# Engineering an antibody Fv against UPF0235 protein CVT80_05070

The target is UPF0235 protein CVT80_05070 from Alphaproteobacteria.

Target sequence: MAARPRVSAEFDPAPFLDGTPFAVRATPRAGAEALRCEPGPPPVLHVRVTAPPDAGRANAAVVALLARALGVPKTRLELLRGGSGRDKLFRVRP

Starting Fv, numbered sequentially along each chain: VH: QVQLVQSGAEVKKPGASVKVSCKAFGYTFTKHEIHWVRQAPGQGLEWVGWINPKNGETNYAQKFQGRVTMTRDTSISTAYMELSRLRSDDTAVYYCARLHFLRGSFDIWGQGTMVTVSS VL: DIQMTQSPSSVSASVGDRVTIACRASESIIVYLNWYQQRPGKAPQLLIYAASRLQSGVPSRFSGSGSGTDFTLTINSLQPEDFATYYCQQAFLKGITFGGGTKLEIK

Predicted structure:
């Protein structure tokens, strides 16, 4: 069982589940996985992953962490933009 | 059903203040920001500011800094906007609107409150 | 502040026409652009959020497109009830700004 990322007790995943695109700012090569929500509008999900900064591995790690934090399968997450940068746009497909 | 209901029309003289209320129904009042948007006769929409009903935090458009105060009373699910030192160009319909947190859109609007400032 | 420029300021069209309204942001707002319809004497109503997503209950003849700085609202097969003023609104990072509006008149 993978470790749960650090998420604020106040984080509410529900707004992120309706198919509306949301912003993610990724920090690769972090010491630990973590997620926090910078409030909006629009909110930004700050995601720390331990994967190296190359786009493929970082993106896969971000998808895995988001899926766990949001309580959805990875296959429902879609990366819409920002494949090689730290700023990314995702949605959760119905 | 979800709705926002505002207080009735006001007629004021220059230099006075006005306080408009916006009562929320059908949803958890403290979970959504309330924004205020005004519209002068024949003109477009102008953002005034917002209040977070949970903690009372506010943010005002620069144009209204020093003249607008937004408050709320969570016990009656009501937001307020007070505009002071009124002048004739403050004549407008004032709307409250609920912000959808993620979409940044105003999915529910009050019916509007006409504020007329005349001598 | 991010400035929103709408064009045209007004347009006349006939029932059944296709109408396109443009909105330009002074800097990239990615897809954080919403469209509203305001009928005379009424509060605005949300039509489209996130540039292209239809609000529940909005007829499918309305569509939105664009990203970055340039956005459009399209009304296919214009109906008499579409006589209204249309506003774009950005909701990207701190602050809210509206376009100046486009008044749609039915010939």
């Amino acid at each position: 069982m993978a470790a749960r990322p650090r998420v604020s007790a106040e984080f509410d995943p529900a707004p992120f589940l309706d198919g509306t695109p949301f912003a993610v700012r990724a920090t690769p090569r972090a010491g630990a996985e973590a997620l926090r929500c910078e409030p909006g509008p629009p909110p930004v999900l700050h995601v720390r992953v331990t994967a190296p900064p190359d786009a493929g591995r970082a993106n896969a790690a971000v998808v895995a962490l988001l899926a766990r934090a949001l309580g959805v399968p990875k296959t429902r997450l879609e990366l819409l933009r920002g494949g090689s940068g730290r700023d990314k746009l995702f949605r959760v497909r119905p | 059903q979800v709705q926002l209901v505002q207080s009735g029309a006001e007629v004021k003289k220059p230099g006075a203040s006005v306080k408009v209320s916006c009562k929320a129904f059908g949803y958890t009042f403290t979970k959504h920001e309330i924004h205020w948007v005004r519209q002068a006769p024949g003109q477009g929409l102008e953002w005034v500011g917002w209040i977070n009903p949970k903690n009372g935090e506010t943010n005002y458009a620069q144009k209204f800094q020093g003249r607008v105060t937004m408050t709320r009373d969570t016990s009656i699910s009501t937001a307020y906007m007070e505009l002071s030192r009124l002048r004739s160009d403050d004549t407008a319909v004032y709307y409250c609107a609920r912000l959808h947190f993620l979409r940044g859109s105003f999915d529910i609007w009050g019916q509007g409150t006409m504020v007329t400032v005349s001598s | 502040d991010i400035q929103m420029t709408q064009s045209p300021s007004s347009v006349s069209a006939s029932v059944g026409d296709r109408v396109t309204i443009a909105c330009r942001a002074s800097e990239s707002i990615i897809v954080y652009l919403n469209w509203y319809q305001q009928r005379p004497g009424k509060a605005p109503q949300l039509l489209i959020y996130a540039a292209s997503r239809l609000q529940s209950g909005v007829p499918s003849r309305f569509s939105g497109s664009g990203s970055g700085t340039d956005f459009t609202l399209t009304i296919n097969s214009l109906q008499p009830e579409d006589f209204a003023t249309y506003y774009c609104q950005q909701a990207f990072l701190k602050g809210i700004t509206f376009g100046g509006g486009t008044k749609l008149e039915i010939k």

All structures and changes in binding described here are computed predictions, not measurements.

## Variant 1

Heavy-chain Glu33Gln is expected to help, and this variant becomes the incumbent, the design to beat. The CDR-H1 glutamate only grazes target Gly40, whereas glutamine hydrogen-bonds to its backbone. An amide can donate a hydrogen bond where a carboxylate cannot, which probably explains the gain.

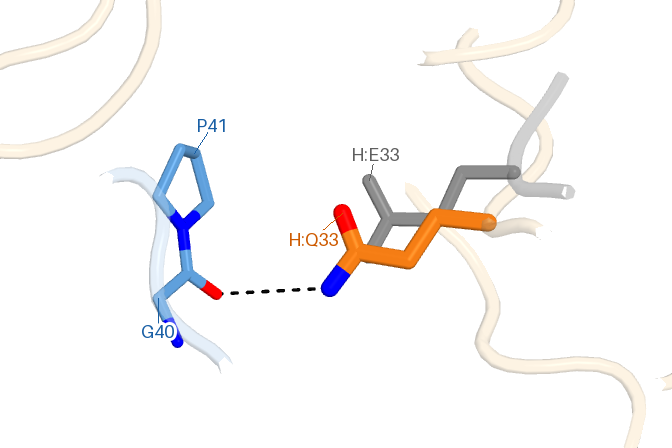
Heavy-chain Glu33Gln beside target Gly40 and Pro41, with the old side chain gray, the new one orange and target residues blue. In every panel, a dashed line is a polar contact in that particular model; the description keeps to bonds found in a majority of the models.

## Variant 2

Heavy-chain Leu102Asp + light-chain Arg53Ser is expected to hurt greatly. In the incumbent, the CDR-H3 leucine packs against target Phe16, Thr20 and Phe22, and the CDR-L2 arginine hydrogen-bonds to the backbone of target Gly19. The variant cannot be placed reliably, so its contacts are unknown, but burying a charge beside two phenylalanines is plausibly costly.

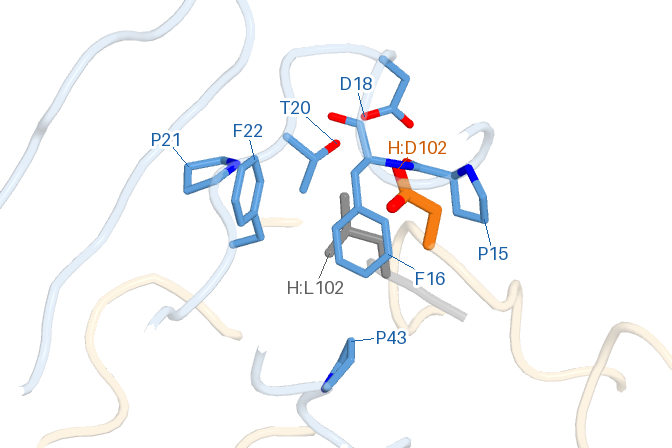
Heavy-chain Leu102Asp, overlaid on the earlier design's pose, near target Phe16, Thr20 and Phe22.

## Variant 3

Together, heavy-chain Gly104Ser + light-chain Tyr32Phe are expected to help greatly, and both are kept. Serine brings CDR-H3 into slight contact with target Pro41, Pro42 and Pro43, where glycine has no lasting partner. In CDR-L1, phenylalanine settles against target Pro42 and Leu89, which tyrosine only brushes. Shedding the hydroxyl may suit this nonpolar patch, though this variant cannot separate the two mutations.

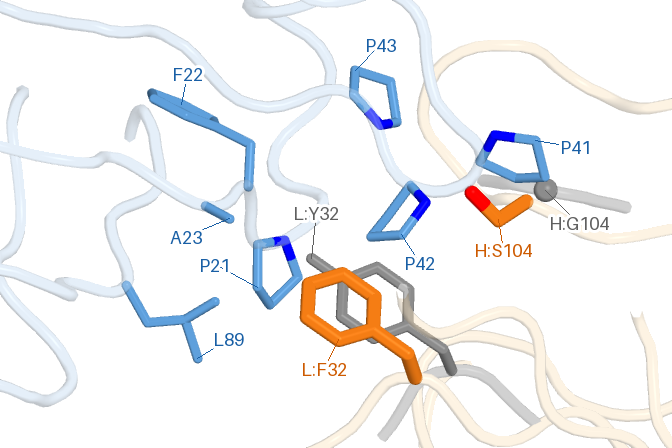
Heavy-chain Gly104Ser + light-chain Tyr32Phe with target Pro41, Pro42, Pro43 and Leu89.

## Variant 4

Light-chain Val31Tyr + Leu93Thr is expected to hurt. The larger CDR-L1 side chain trades target Pro21 for Leu89, while threonine in CDR-L3, like leucine, makes only glancing contact. Heavy-chain Lys31 gains a salt bridge to target Asp12, but heavy-chain Arg103 and light-chain Phe92 lose their packing, which may outweigh it.

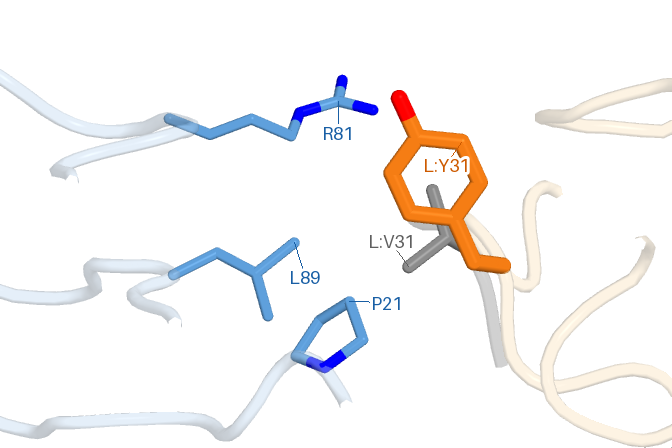
Light-chain Val31Tyr near target Pro21, Arg81 and Leu89.

## Variant 5

Introducing two glycines, heavy-chain His100Gly + light-chain Ala91Gly, is expected to hurt badly. The histidine's faint contact with target Asp18 disappears, and light-chain position 91 still skims target Pro41 and Pro42. These small changes do not explain so large a loss; the glycines may loosen the two CDR3 loops.

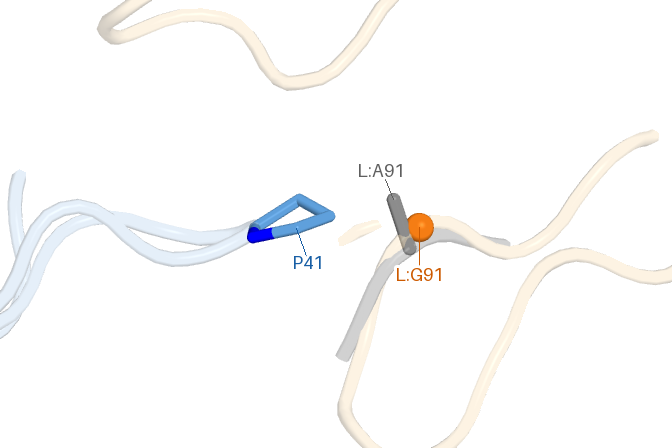
Light-chain Ala91Gly beside target Pro41.

## Variant 6

Heavy-chain Ser104Phe + light-chain Ala50Phe is expected to hurt severely. The serine lies at the edge of target Pro41 to Pro43, and the CDR-L2 alanine brushes target Thr20 and Pro21. No dependable model of the new complex emerges. One or both sites may lack room for a ring.

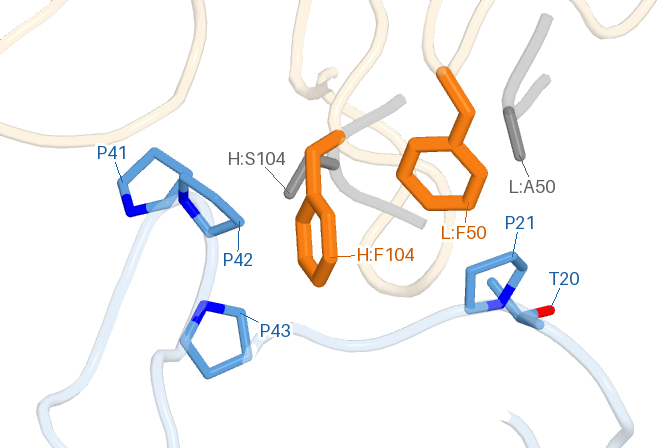
Heavy-chain Ser104Phe + light-chain Ala50Phe with target Thr20, Pro21 and Pro41 to Pro43.

## Variant 7

In CDR-L3, light-chain Phe92Lys + Ile96Leu is expected to help, giving a new incumbent. Lysine gives up the phenylalanine's packing against target Pro42, but leucine rests against target Pro41, which isoleucine hardly reaches. Heavy-chain Leu102 also regains target Phe22, a contact lost in variant 3. Leucine's different branching may fit the proline better, although the credit belongs to the pair.

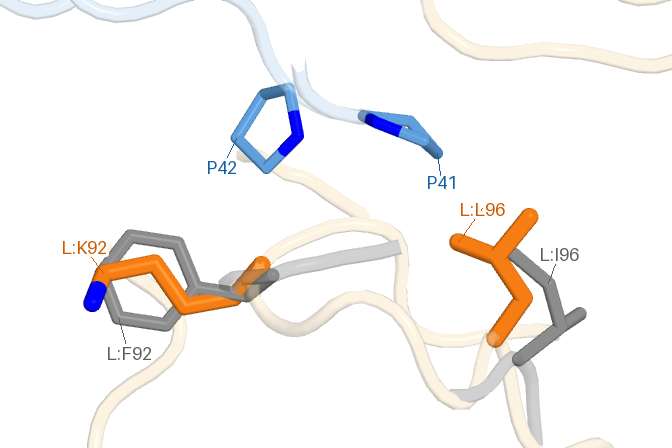
Light-chain Phe92Lys + Ile96Leu beside target Pro41 and Pro42.

## Variant 8

Heavy-chain Phe101Met + light-chain Leu96Tyr is expected to hurt greatly. The CDR-H3 phenylalanine spans target Pro15, Phe16, Pro39 and Pro43, whereas methionine merely grazes target Pro41 and Pro43. Tyrosine preserves the leucine's contact with target Pro41, but heavy-chain Gln33 loses its hydrogen bond. The missing phenylalanine ring is a likely contributor.

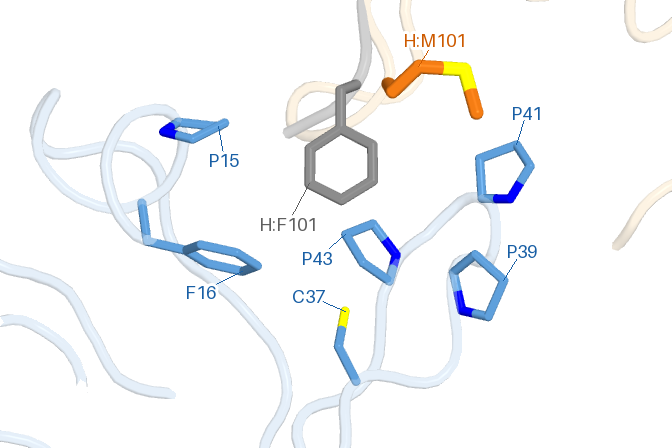
Heavy-chain Phe101Met among target Pro15, Phe16, Pro39 and Pro43.

## Variant 9

The combination heavy-chain Gln33Phe + light-chain Lys92Phe is expected to hurt badly. The restored light-chain phenylalanine again lies against target Pro42, but the heavy-chain one finds no stable partner and forfeits the hydrogen bond to target Gly40. Read with variant 1, this suggests that heavy-chain position 33 needs a donor.

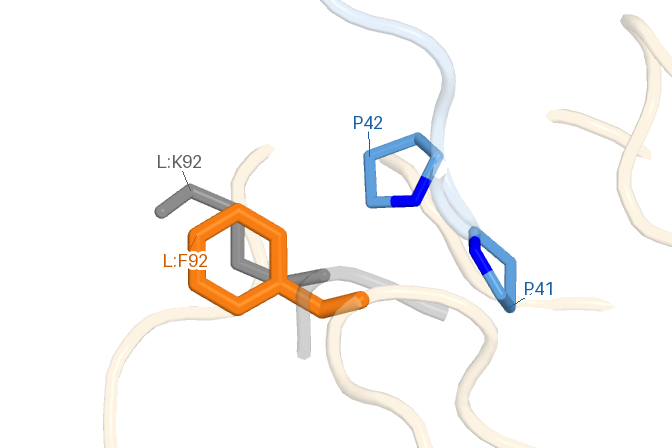
Light-chain Lys92Phe beside target Pro41 and Pro42.

## Variant 10

On its own, heavy-chain Phe101Ser is expected to hurt greatly. Of the ring's packing against target Pro15, Phe16, Pro39 and Pro43, only a trace at the last remains. This isolates the phenylalanine's importance, probably as a broad nonpolar face bridging two stretches of the target.

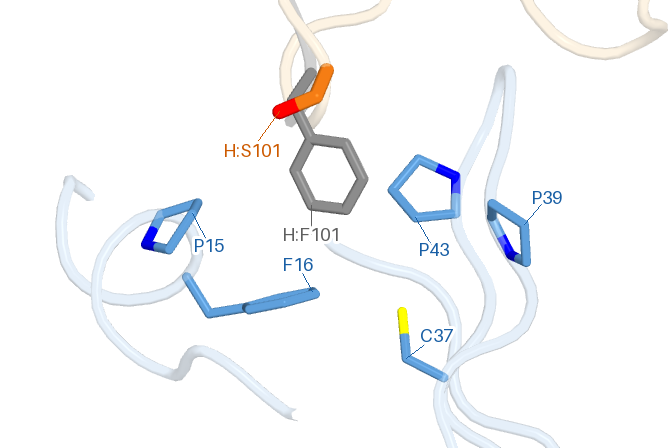
Heavy-chain Phe101Ser among target Pro15, Phe16, Pro39 and Pro43.

## Variant 11

Heavy-chain Leu102Gly + light-chain Phe32Ile is expected to hurt. Glycine cannot replace the leucine's packing against target Phe16, Thr20 and Phe22, and isoleucine holds target Pro42 but loses Leu89. New contacts elsewhere, including a salt bridge from heavy-chain Lys54 to target Glu10, apparently do not compensate.

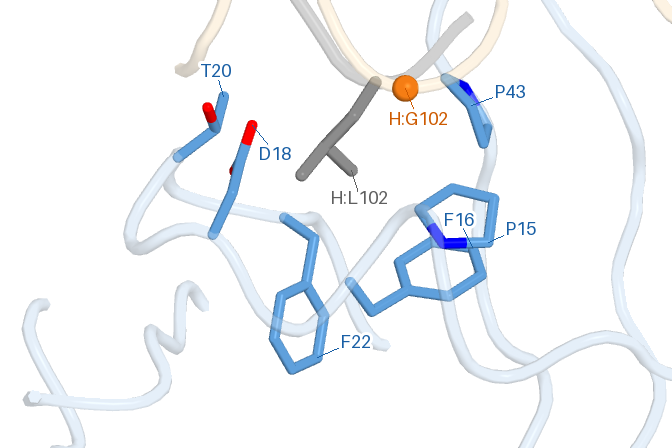
Heavy-chain Leu102Gly near target Phe16, Thr20 and Phe22.

## Variant 12

With heavy-chain Trp50Val + Leu102Val, little change is expected, and the incumbent stays. Replacing the CDR-H2 tryptophan removes only marginal contacts with target Gly40 and Pro41. Heavy-chain Val102 retains target Phe16 and Thr20 and exchanges Phe22 for Pro15, suggesting that a smaller aliphatic side chain can serve here.

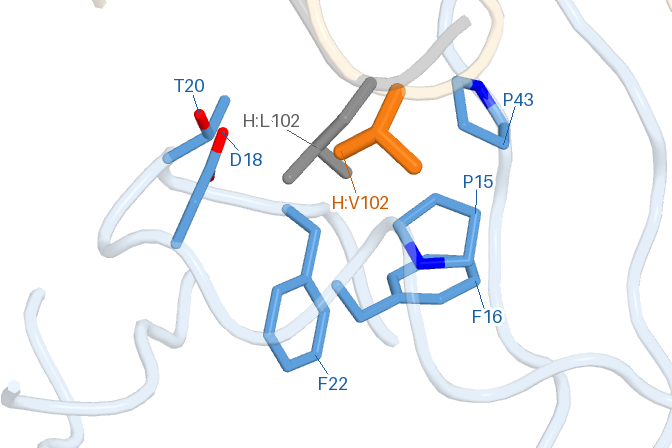
Heavy-chain Leu102Val near target Pro15, Phe16, Thr20 and Phe22.

## Variant 13

Light-chain Leu96Phe is expected to hurt. Both side chains pack against target Pro41, but heavy-chain Leu102, heavy-chain Ser104 and light-chain Arg53 each lose a packing contact. The bulkier ring may nudge the target out of position, as tyrosine may in variant 8.

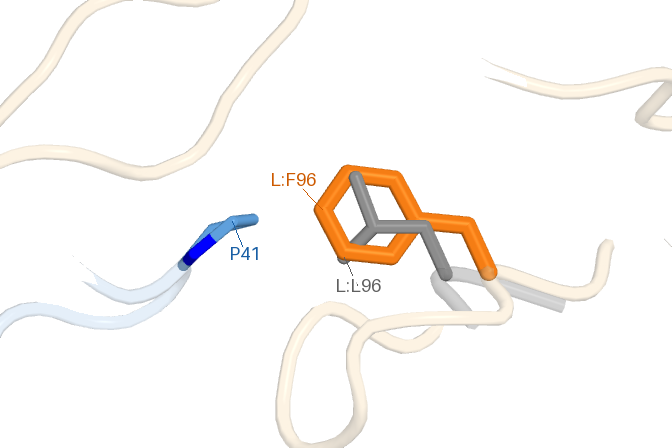
Light-chain Leu96Phe beside target Pro41.

## Variant 14

The reversion heavy-chain Ser104Gly is expected to hurt greatly. In the incumbent, serine sits against target Pro42; glycine loses that contact, and the hydrogen bond from heavy-chain Gln33 to target Gly40 goes too. The serine thus matters in its own right, perhaps by steadying CDR-H3 as well as filling space.

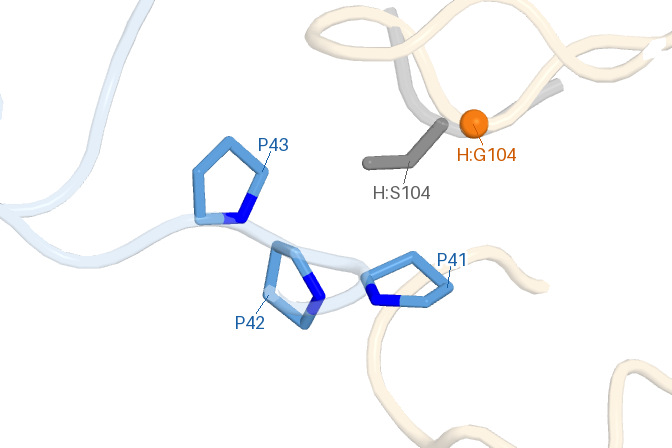
Heavy-chain Ser104Gly beside target Pro41, Pro42 and Pro43.

## Variant 15

Light-chain Arg53Ser is expected to be roughly neutral and is not kept. Serine loses the arginine's hydrogen bond to target Gly19 and its packing against target Pro21, but removing a positive charge near target Arg91 may offset this. The result points to heavy-chain Leu102Asp as the likelier cause of the loss in variant 2.

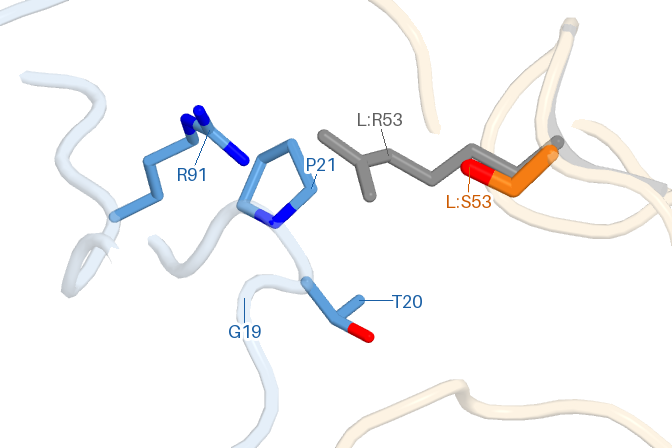
Light-chain Arg53Ser near target Gly19, Pro21 and Arg91.

## Variant 16

Heavy-chain His35Tyr + light-chain Tyr49Gln is expected to hurt severely. Heavy-chain position 35 only skims target Pro41 with either residue, while glutamine loses the framework tyrosine's close fit against target Thr20. Heavy-chain Gln33 also loses its hydrogen bond, and heavy-chain Phe101 leaves target Phe16 and Pro39. Either mutation could be disturbing the center of the interface.

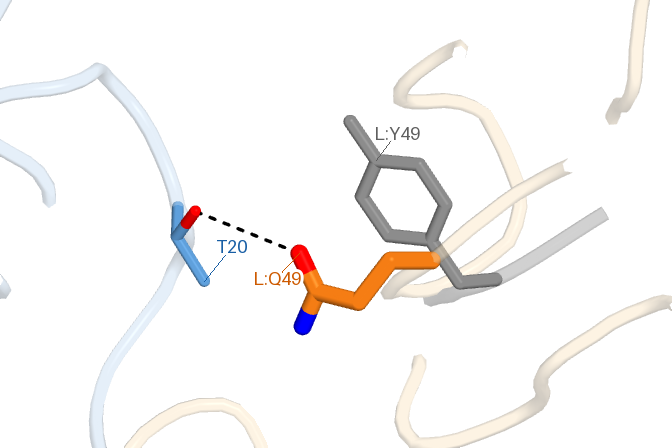
Light-chain Tyr49Gln beside target Thr20.

## What the target wants from a binder

The best design is variant 7, carrying heavy-chain Glu33Gln + Gly104Ser and light-chain Tyr32Phe + Phe92Lys + Ile96Leu. It is predicted to bind far better than the starting Fv, and its interface is modelled with confidence.

Final Fv: VH: QVQLVQSGAEVKKPGASVKVSCKAFGYTFTKHQIHWVRQAPGQGLEWVGWINPKNGETNYAQKFQGRVTMTRDTSISTAYMELSRLRSDDTAVYYCARLHFLRSSFDIWGQGTMVTVSS VL: DIQMTQSPSSVSASVGDRVTIACRASESIIVFLNWYQQRPGKAPQLLIYAASRLQSGVPSRFSGSGSGTDFTLTINSLQPEDFATYYCQQAKLKGLTFGGGTKLEIK

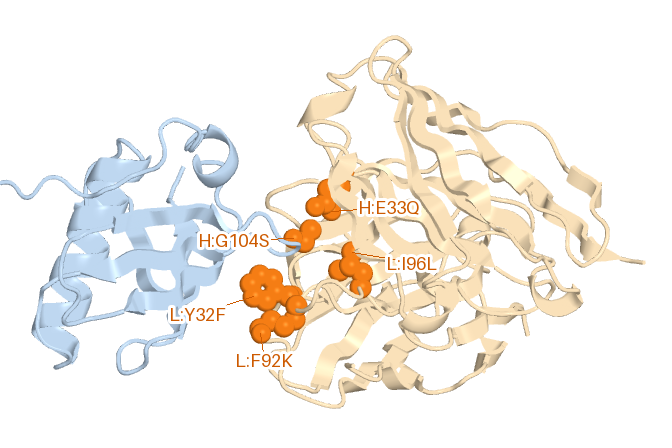
The whole final complex, with the target pale blue, the Fv pale orange and the mutated side chains as orange spheres.

The predictions favor a close, largely nonpolar fit around the target's Pro39 to Pro43 loop and the patch around target Phe16. On the heavy chain, this means an aromatic ring at 101, leucine or perhaps valine at 102, a small serine at 104 and a hydrogen-bonding glutamine at 33. On the light chain, they favor leucine over an aromatic at 96 and, on evidence from paired mutations only, phenylalanine at 32 and tyrosine at 49. Heavy-chain Leu99 against target Pro41 and the salt bridge from heavy-chain Arg103 to target Asp18 appear in both the starting and final designs but are untested, while light-chain Arg53 seems dispensable.

The predictions argue against a negative charge on the hydrophobic patch, new glycines in the CDR3 loops and large rings in place of small residues. New salt bridges elsewhere do not appear to make up for lost central packing.